The target is a BON domain-containing protein from Planctomycetia, possibly a single domain of it.

Target sequence: MKSTSSHQLTTLSRKASMKADSRNEITRAAREVLSASSVRELRFLRVDGNTSHLELTGRVGSYYHKQLAQETIRQVARGMQMVNRVQVTA

Starting nanobody, numbered sequentially along the chain: QVQLVESGGGLVQAGDSLRLSCAASGRTFDVVLMGWFRQAPGKERERVASILTITGSTDYADSVKGRFTISRDNAKRTLYLQMNTLKPEDTAVYYCAALSFSARYYWGQGTQVTVSS

A model of the two together, with the target as the first chain:
Amino acid sequence: MKSTSSHQLTTLSRKASMKADSRNEITRAAREVLSASSVRELRFLRVDGNTSHLELTGRVGSYYHKQLAQETIRQVARGMQMVNRVQVTA
Amino acid sequence: QVQLVESGGGLVQAGDSLRLSCAASGRTFDVVLMGWFRQAPGKERERVASILTITGSTDYADSVKGRFTISRDNAKRTLYLQMNTLKPEDTAVYYCAALSFSARYYWGQGTQVTVSS
């Protein structure tokens, strides 16, 4: 009988599921904060999440807007690392 | 650092309504999302409904859409789940949950909901 092994595997599966769920919810919150922004250039930026970081992509017309997008996301995603790949196309 | 206490569970008949409450205390301004999860015997815990604190946007599991409504009262720091048209498959322990900005979940103790046919 390996009830201890089976219980342990079930517990590990639950922890992995909850960790993935929390990352998904933080990513969704980041997307919503950008889409609800009063700053037009932020509304169409993309946020994608993986096991290690959030990735911010898209195009803006200034470094000011690139930094603003990063700071906006940081306020809702303090527990995740962020890669800012937004392109500045003046 | 967030404490959650559920109440309002009980035994009801199919078709009945029930309202769950969750009192939140502690560092609640660090919370990005609050929600309700449930776990039936022998099943994995599943998300039922959630609400983003910043935008108020809600999300529901398909199995409860149109029947359940999540809401919150910020002044009372209370989260609600209005459950209408209850079915026996809604029988479960219901947990209040809060997701912090640091991606950590906090959980209540759970409240039993039993729906008899």
């Amino acid at each position: 009988m390996k009830s201890t092994s089976s219980h342990q595997l079930t517990t590990l599966s639950r922890k992995a599921s909850m960790k993935a769920d929390s990352r998904n919810e933080i990513t969704r919150a980041a997307r919503e904060v950008l889409s609800a922004s009063s700053v037009r250039e932020l509304r169409f930026l993309r946020v994608d999440g993986n096991t290690s970081h959030l990735e911010l992509t898209g195009r803006v017309g200034s470094y000011y807007h690139k930094q603003l997008a990063q700071e906006t996301i940081r306020q809702v995603a303090r527990g995740m690392q962020m890669v800012n790949r937004v392109q500045v196309t003046a | 650092q967030v404490q959650l206490v559920e109440s309002g569970g009980g035994l009801v008949q199919a078709g009945d309504s029930l309202r769950l409450s969750c009192a939140a205390s502690g560092r609640t301004f660090d919370v990005v999302l609050m929600g309700w999860f449930r776990q039936a015997p022998g099943k994995e815990r599943e998300r039922v409904a959630s609400i983003l604190t910043i935008t108020g946007s809600t999300d529901y599991a398909d199995s409860v859409k149109g029947r359940f409504t999540i809401s919150r009262d910020n002044a009372k720091r209370t989260l609600y789940l209005q459950m209408n048209t209850l079915k026996p498959e809604d029988t479960a322990v219901y947990y209040c949950a809060a997701l912090s900005f640091s991606a950590r979940y906090y959980w209540g103790q759970g409240t039993q909901v039993t729906v008899s046919s």

All structures and changes in binding described here are computed predictions, with nothing measured in the lab.

The first round tries L52F in the binder's CDR2, and the predicted verdict is detrimental. Leu52 lies against the target's Arg28, Ala29 and Glu32. The phenylalanine variant cannot be placed reliably, so a poor fit of the ring against this helix is only a guess.

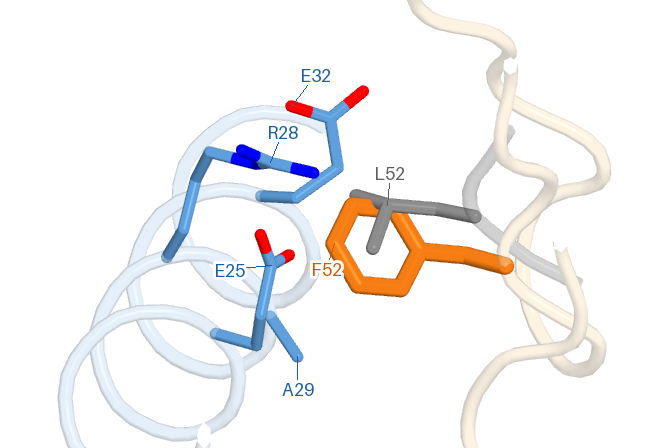
L52F beside target Glu25, Arg28, Ala29 and Glu32, with the old side chain gray, the new one orange and target residues blue. These views use one predicted model apiece and draw its polar contacts as dashes; the text follows the consensus of the predictions, so the two can differ.

Next come L33Y in CDR1 with S100D and S102Y in CDR3, and the modelled grip tightens. Leu33 touches only target Glu25, whereas Tyr33 also reaches Arg28 and Ala29 and hydrogen-bonds to the Ala29 backbone. Asp100, like the serine, merely grazes target Ile26, while Tyr102 settles against target Gly79 and the binder's Val32 picks up Ile26. The larger side chains may help by covering more surface, but no single swap can take the credit. All three carry forward.

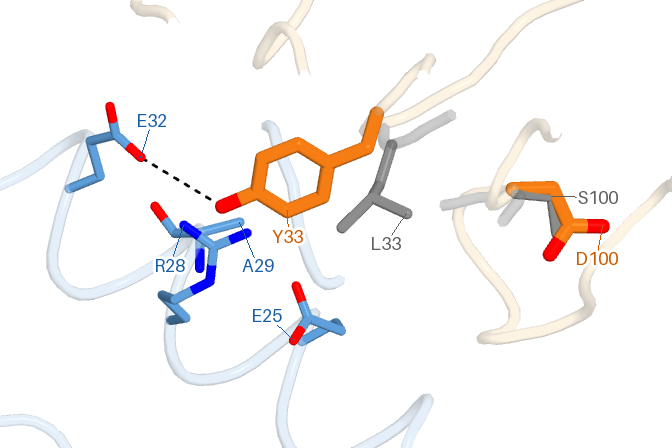
L33Y and S100D, shown with target Glu25, Arg28, Ala29 and Glu32.

With Y33R, I54Y and Y102S in place, the binder is predicted to underperform the running best. Arg33 forms salt bridges with target Glu25 and Glu32, and the binder's Asp59 gains one with Arg28. Tyr54 extends the isoleucine's contact with target Gln75 to Val33 and Val76. However, Arg33 sits near the like charge of target Arg28, and Ser102 lets go of Gly79. Either cost might outweigh the gains, and the swaps are dropped.

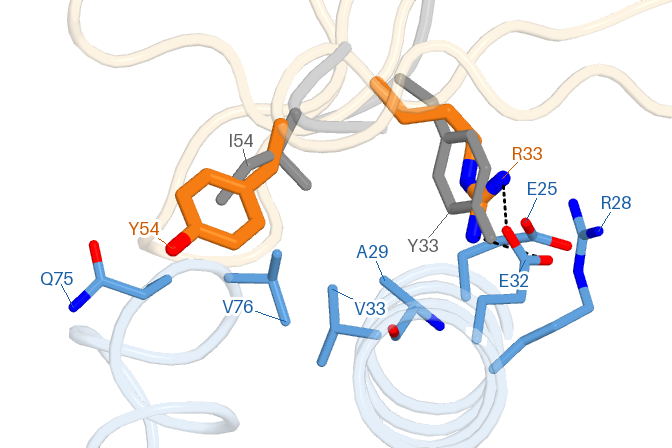
Y33R and I54Y among target Glu25, Arg28, Glu32, Val33, Gln75 and Val76.

F29S, in CDR1, is computed to be beneficial. Neither phenylalanine nor serine keeps a steady contact with the target, so the interface does not explain the gain. Ser29 joins the running best.

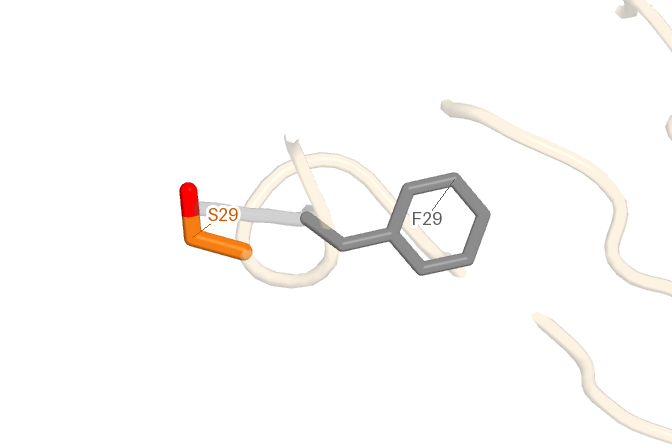
F29S, with the old binder laid onto the new pose and no target residue near enough to draw.

The following round makes Y33S, and the predicted hold strengthens. The tyrosine spreads over target Glu25, Arg28 and Ala29, while the serine touches just Glu25 and hydrogen-bonds to it. Elsewhere, binder Ser50 gains a hydrogen bond to Glu25, Phe37 meets target Met18, and Arg47 bridges to target Asp21 and is no longer near the like charge of Arg28. Binder Val32 and Ile54 lose Ile26 and Gln75, respectively. The small side chain plausibly lets the framework seat better against the helix, and Ser33 is kept.

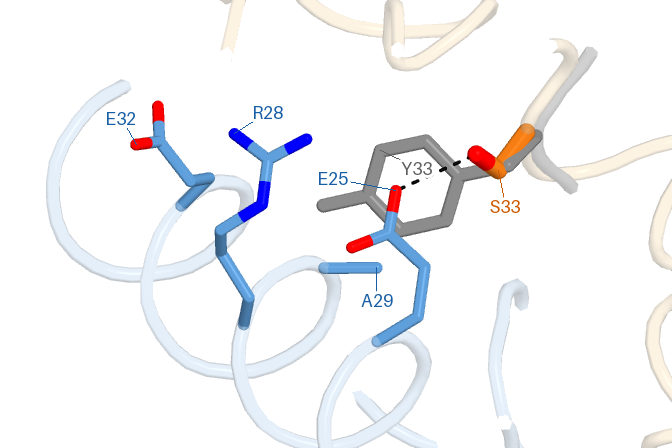
Y33S beside target Glu25, Arg28, Ala29 and Glu32.

Carrying D59E in CDR2, the binder is expected to roughly match the running best. Asp59 hardly reaches target Arg28. The longer glutamate leans on it and forms a salt bridge, but also approaches target Glu25. Attraction and repulsion may cancel, and Asp59 stays.

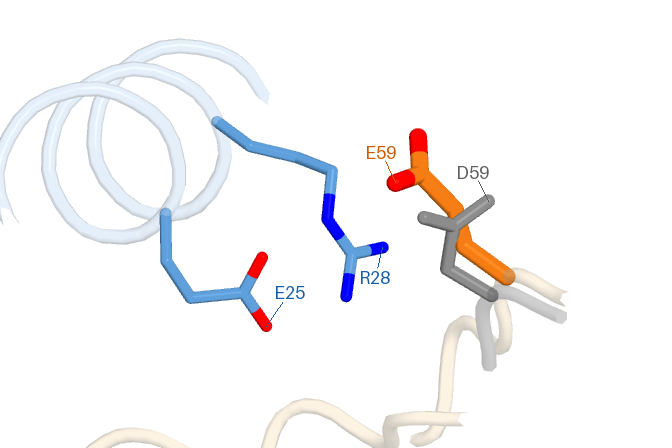
D59E with target Glu25 and Arg28.

For S33T, the prediction is unfavorable. Threonine retains a hydroxyl, yet it loses the serine's hydrogen bond to target Glu25 and only brushes Glu25 and Arg28. The binder's Ser57 also loses its bond to Arg28, and its Asp59 ends up near Glu25. The extra methyl group probably disturbs a close-fitting polar network, so Ser33 remains.

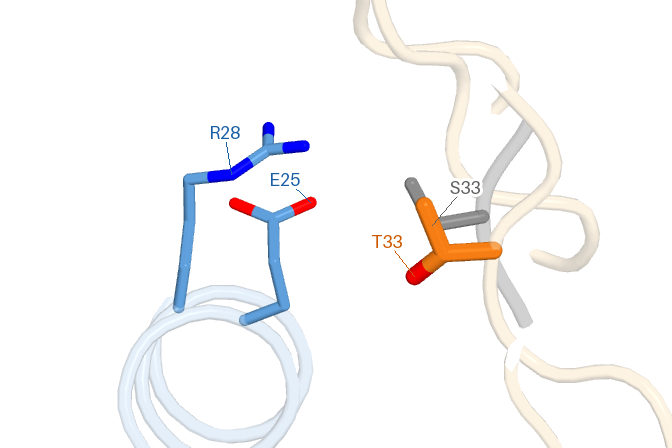
S33T with target Glu25 and Arg28.

L99H, in CDR3, loosens the modelled grip sharply. Leu99 nestles among target Ser22, Glu25 and Ile26, on neighboring turns of the helix. The variant gives no trustworthy pose, but a flat, polar imidazole may be a poor substitute for an aliphatic side chain next to Ile26. The leucine is retained.

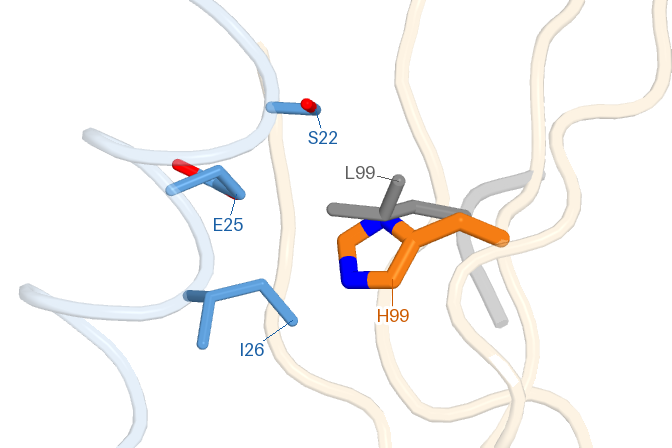
L99H laid onto the earlier design's pose, with target Ser22, Glu25 and Ile26.

With S33L, L52F and Y105W together, the binder is predicted to fall behind the running best. Leu33 still touches target Glu25 but cannot make the serine's hydrogen bond, and Phe52 meets the same residues as the leucine. Trp105 keeps the tyrosine's contacts with target Met18 and Ser22 but loses its bond to Asp21. The contacts that binder Phe37, Arg47 and Ser50 gained with Ser33 also vanish, which hints at position 33 without isolating it. None of the three is kept.

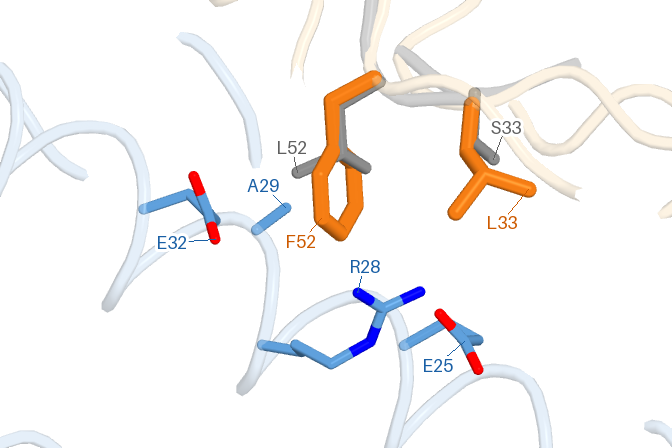
L52F and S33L beside target Glu25, Arg28, Ala29 and Glu32.

The combination of S33T, S50T and I54K is computed to be strongly detrimental. In the running best, both serines hydrogen-bond to target Glu25, Ser50 also bonds to Arg28, and Ile54 rests on target Val76. The variant has no dependable pose. Added methyl groups may crowd the polar contacts, and lysine may suit the valine poorly, but the effects cannot be separated. The set is discarded.

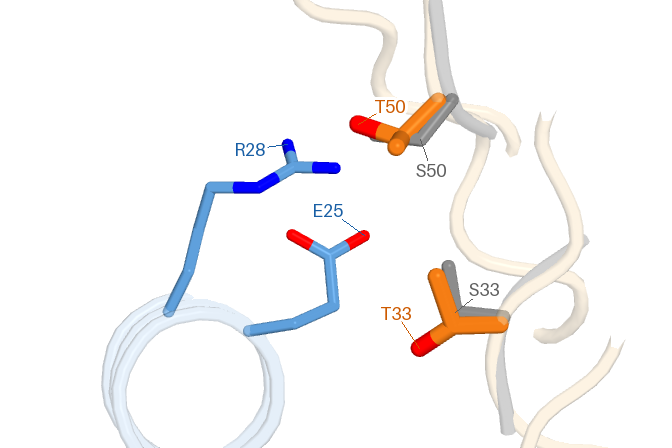
S33T and S50T laid onto the earlier design's pose, with target Glu25 and Arg28.

Under L52Y, the predicted grip weakens greatly. Tyrosine keeps the leucine's contacts with target Arg28, Ala29 and Glu32 and adds a hydrogen bond to Glu25. But the pose shifts: binder Phe37 leaves Met18, and Arg47 loses its salt bridges to both Asp21 and Glu25. One local bond seems to come at the price of the framework's footing, and Leu52 stays.

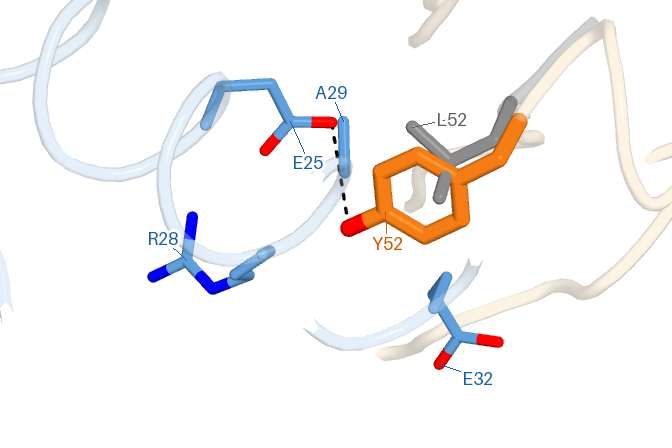
L52Y beside target Glu25, Arg28, Ala29 and Glu32.

With L52K instead, the binder is expected to fall far short of the running best. Lysine could in principle pair with target Glu32, but the leucine's site also includes nonpolar Ala29 and positive Arg28. A charge may be unwelcome there, though no reliable pose is available to show it. This swap is dropped too.

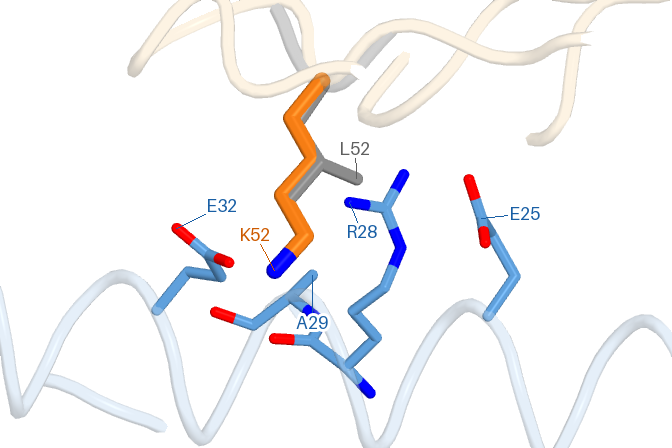
L52K laid onto the earlier design's pose, with target Glu25, Arg28, Ala29 and Glu32.

F101L, in CDR3, earns a favorable prediction. Like the phenylalanine, Leu101 lies against target Val76 and Arg78, and its backbone hydrogen-bonds to the backbones of Arg78 and Gly79. The only new contact is binder Ser57 against target Glu32. Leucine may fit more easily where the target's helix gives way to a loop, although such similar contacts leave the reason open. Leu101 carries forward.

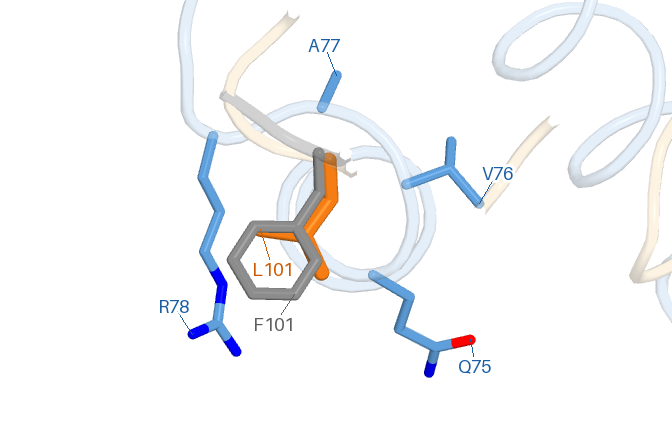
F101L with target Gln75, Val76, Ala77 and Arg78.

A round combining V32T, L52F and L99F slackens the computed hold severely. Each new side chain keeps its predecessor's target partners: Val76 for Thr32; Arg28, Ala29 and Glu32 for Phe52; and Ser22, Glu25 and Ile26 for Phe99. Yet binder Ser33 no longer sits snugly on Glu25, and Phe37 loses Met18 and Asp21. The two rings may prop the binder away from the helix, though Thr32 could contribute. The running best is unchanged.

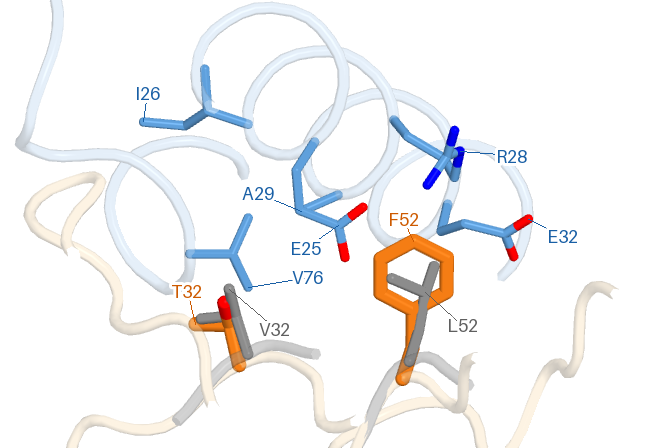
L52F and V32T among target Glu25, Ile26, Arg28, Ala29, Glu32 and Val76.

With L52Y tried again, now alongside Leu101, the binder is predicted to trail the running best by a wide margin. Tyr52 again adds a bond to target Glu25, and binder Thr55 reaches Ala36. In the framework, Phe37 loses target Met18, Glu44 loses Arg14, and Arg47 gives up Asp21 and presses against the like-charged Arg28. The ring again appears to unsettle distant contacts, and it is not kept.

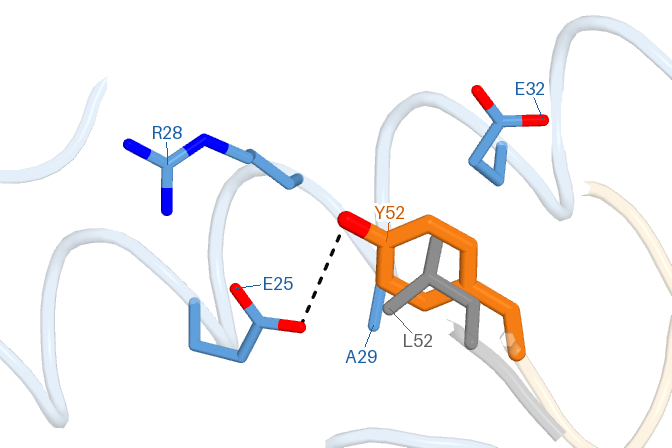
L52Y in the Leu101 design, with target Glu25, Arg28, Ala29 and Glu32.

For V32Y, in CDR1, the computed verdict is strongly detrimental. Tyrosine touches target Val76 just as valine does, with no new partner, while binder Leu99 loses Ile26 and Glu44 loses Arg14. The extra bulk probably pushes other parts of the interface apart, and Val32 stays.

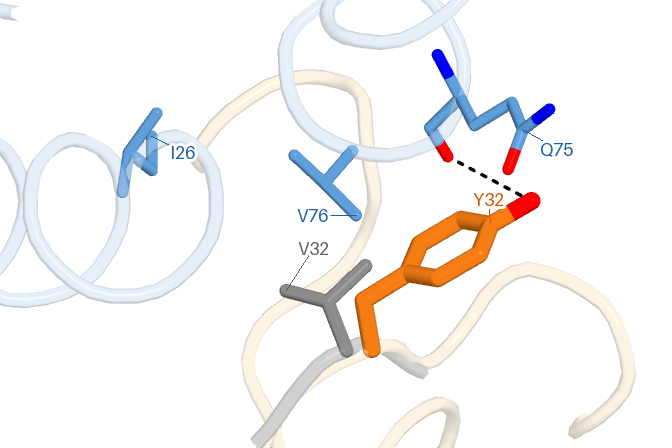
V32Y with target Ile26, Gln75 and Val76.

The best design overall is the one reached with F101L. It differs from the start by F29S, L33S, S100D, F101L and S102Y, and is predicted to bind far better, with a confidently modelled interface.

Final sequence: QVQLVESGGGLVQAGDSLRLSCAASGRTSDVVSMGWFRQAPGKERERVASILTITGSTDYADSVKGRFTISRDNAKRTLYLQMNTLKPEDTAVYYCAALDLYARYYWGQGTQVTVSS

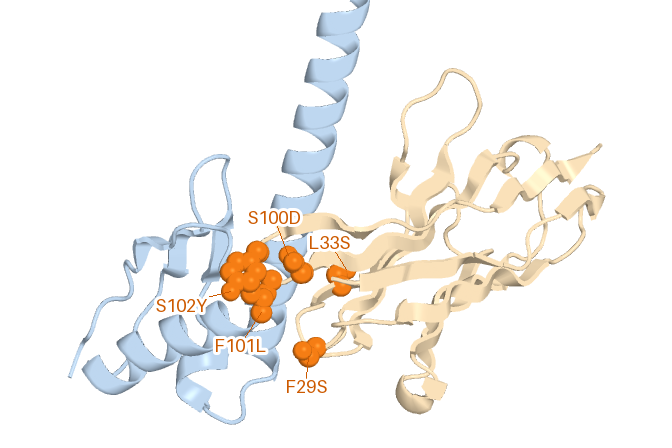
The whole final complex, with the target pale blue, the binder pale orange and the side chains that differ from the start as orange spheres.

The predictions favor a binder that lies close along the target helix from Met18 to Glu32, meeting its charged residues with small polar side chains. Binder Ser33 and Ser50 hydrogen-bond to Glu25, Ser50 and Ser57 to Arg28, and Ser57 to Glu32. Beside them, leucine is preferred at binder positions 52 and 99 over everything tried. The binder's Phe37, Tyr105 and Trp107 cover target Met18, Tyr105 bonds to Asp21, and Arg47 pairs with Asp21 and Glu25, though none of these positions is tested alone. Around target Val76, the favored design uses aliphatic Val32, Ile54 and Leu101, with the Leu101 backbone bonded to the target's Arg78 and Gly79. Serine is also favored at binder position 29, for no visible reason.

The predictions disfavor a ring or lysine at binder position 52, histidine at 99, tyrosine at 32, and even the extra methyl of threonine at 33. New charges near target Glu25 and Arg28 risk repelling one while attracting the other. An added local contact appears to be worth little if it costs the framework its seat on target Met18 and Asp21.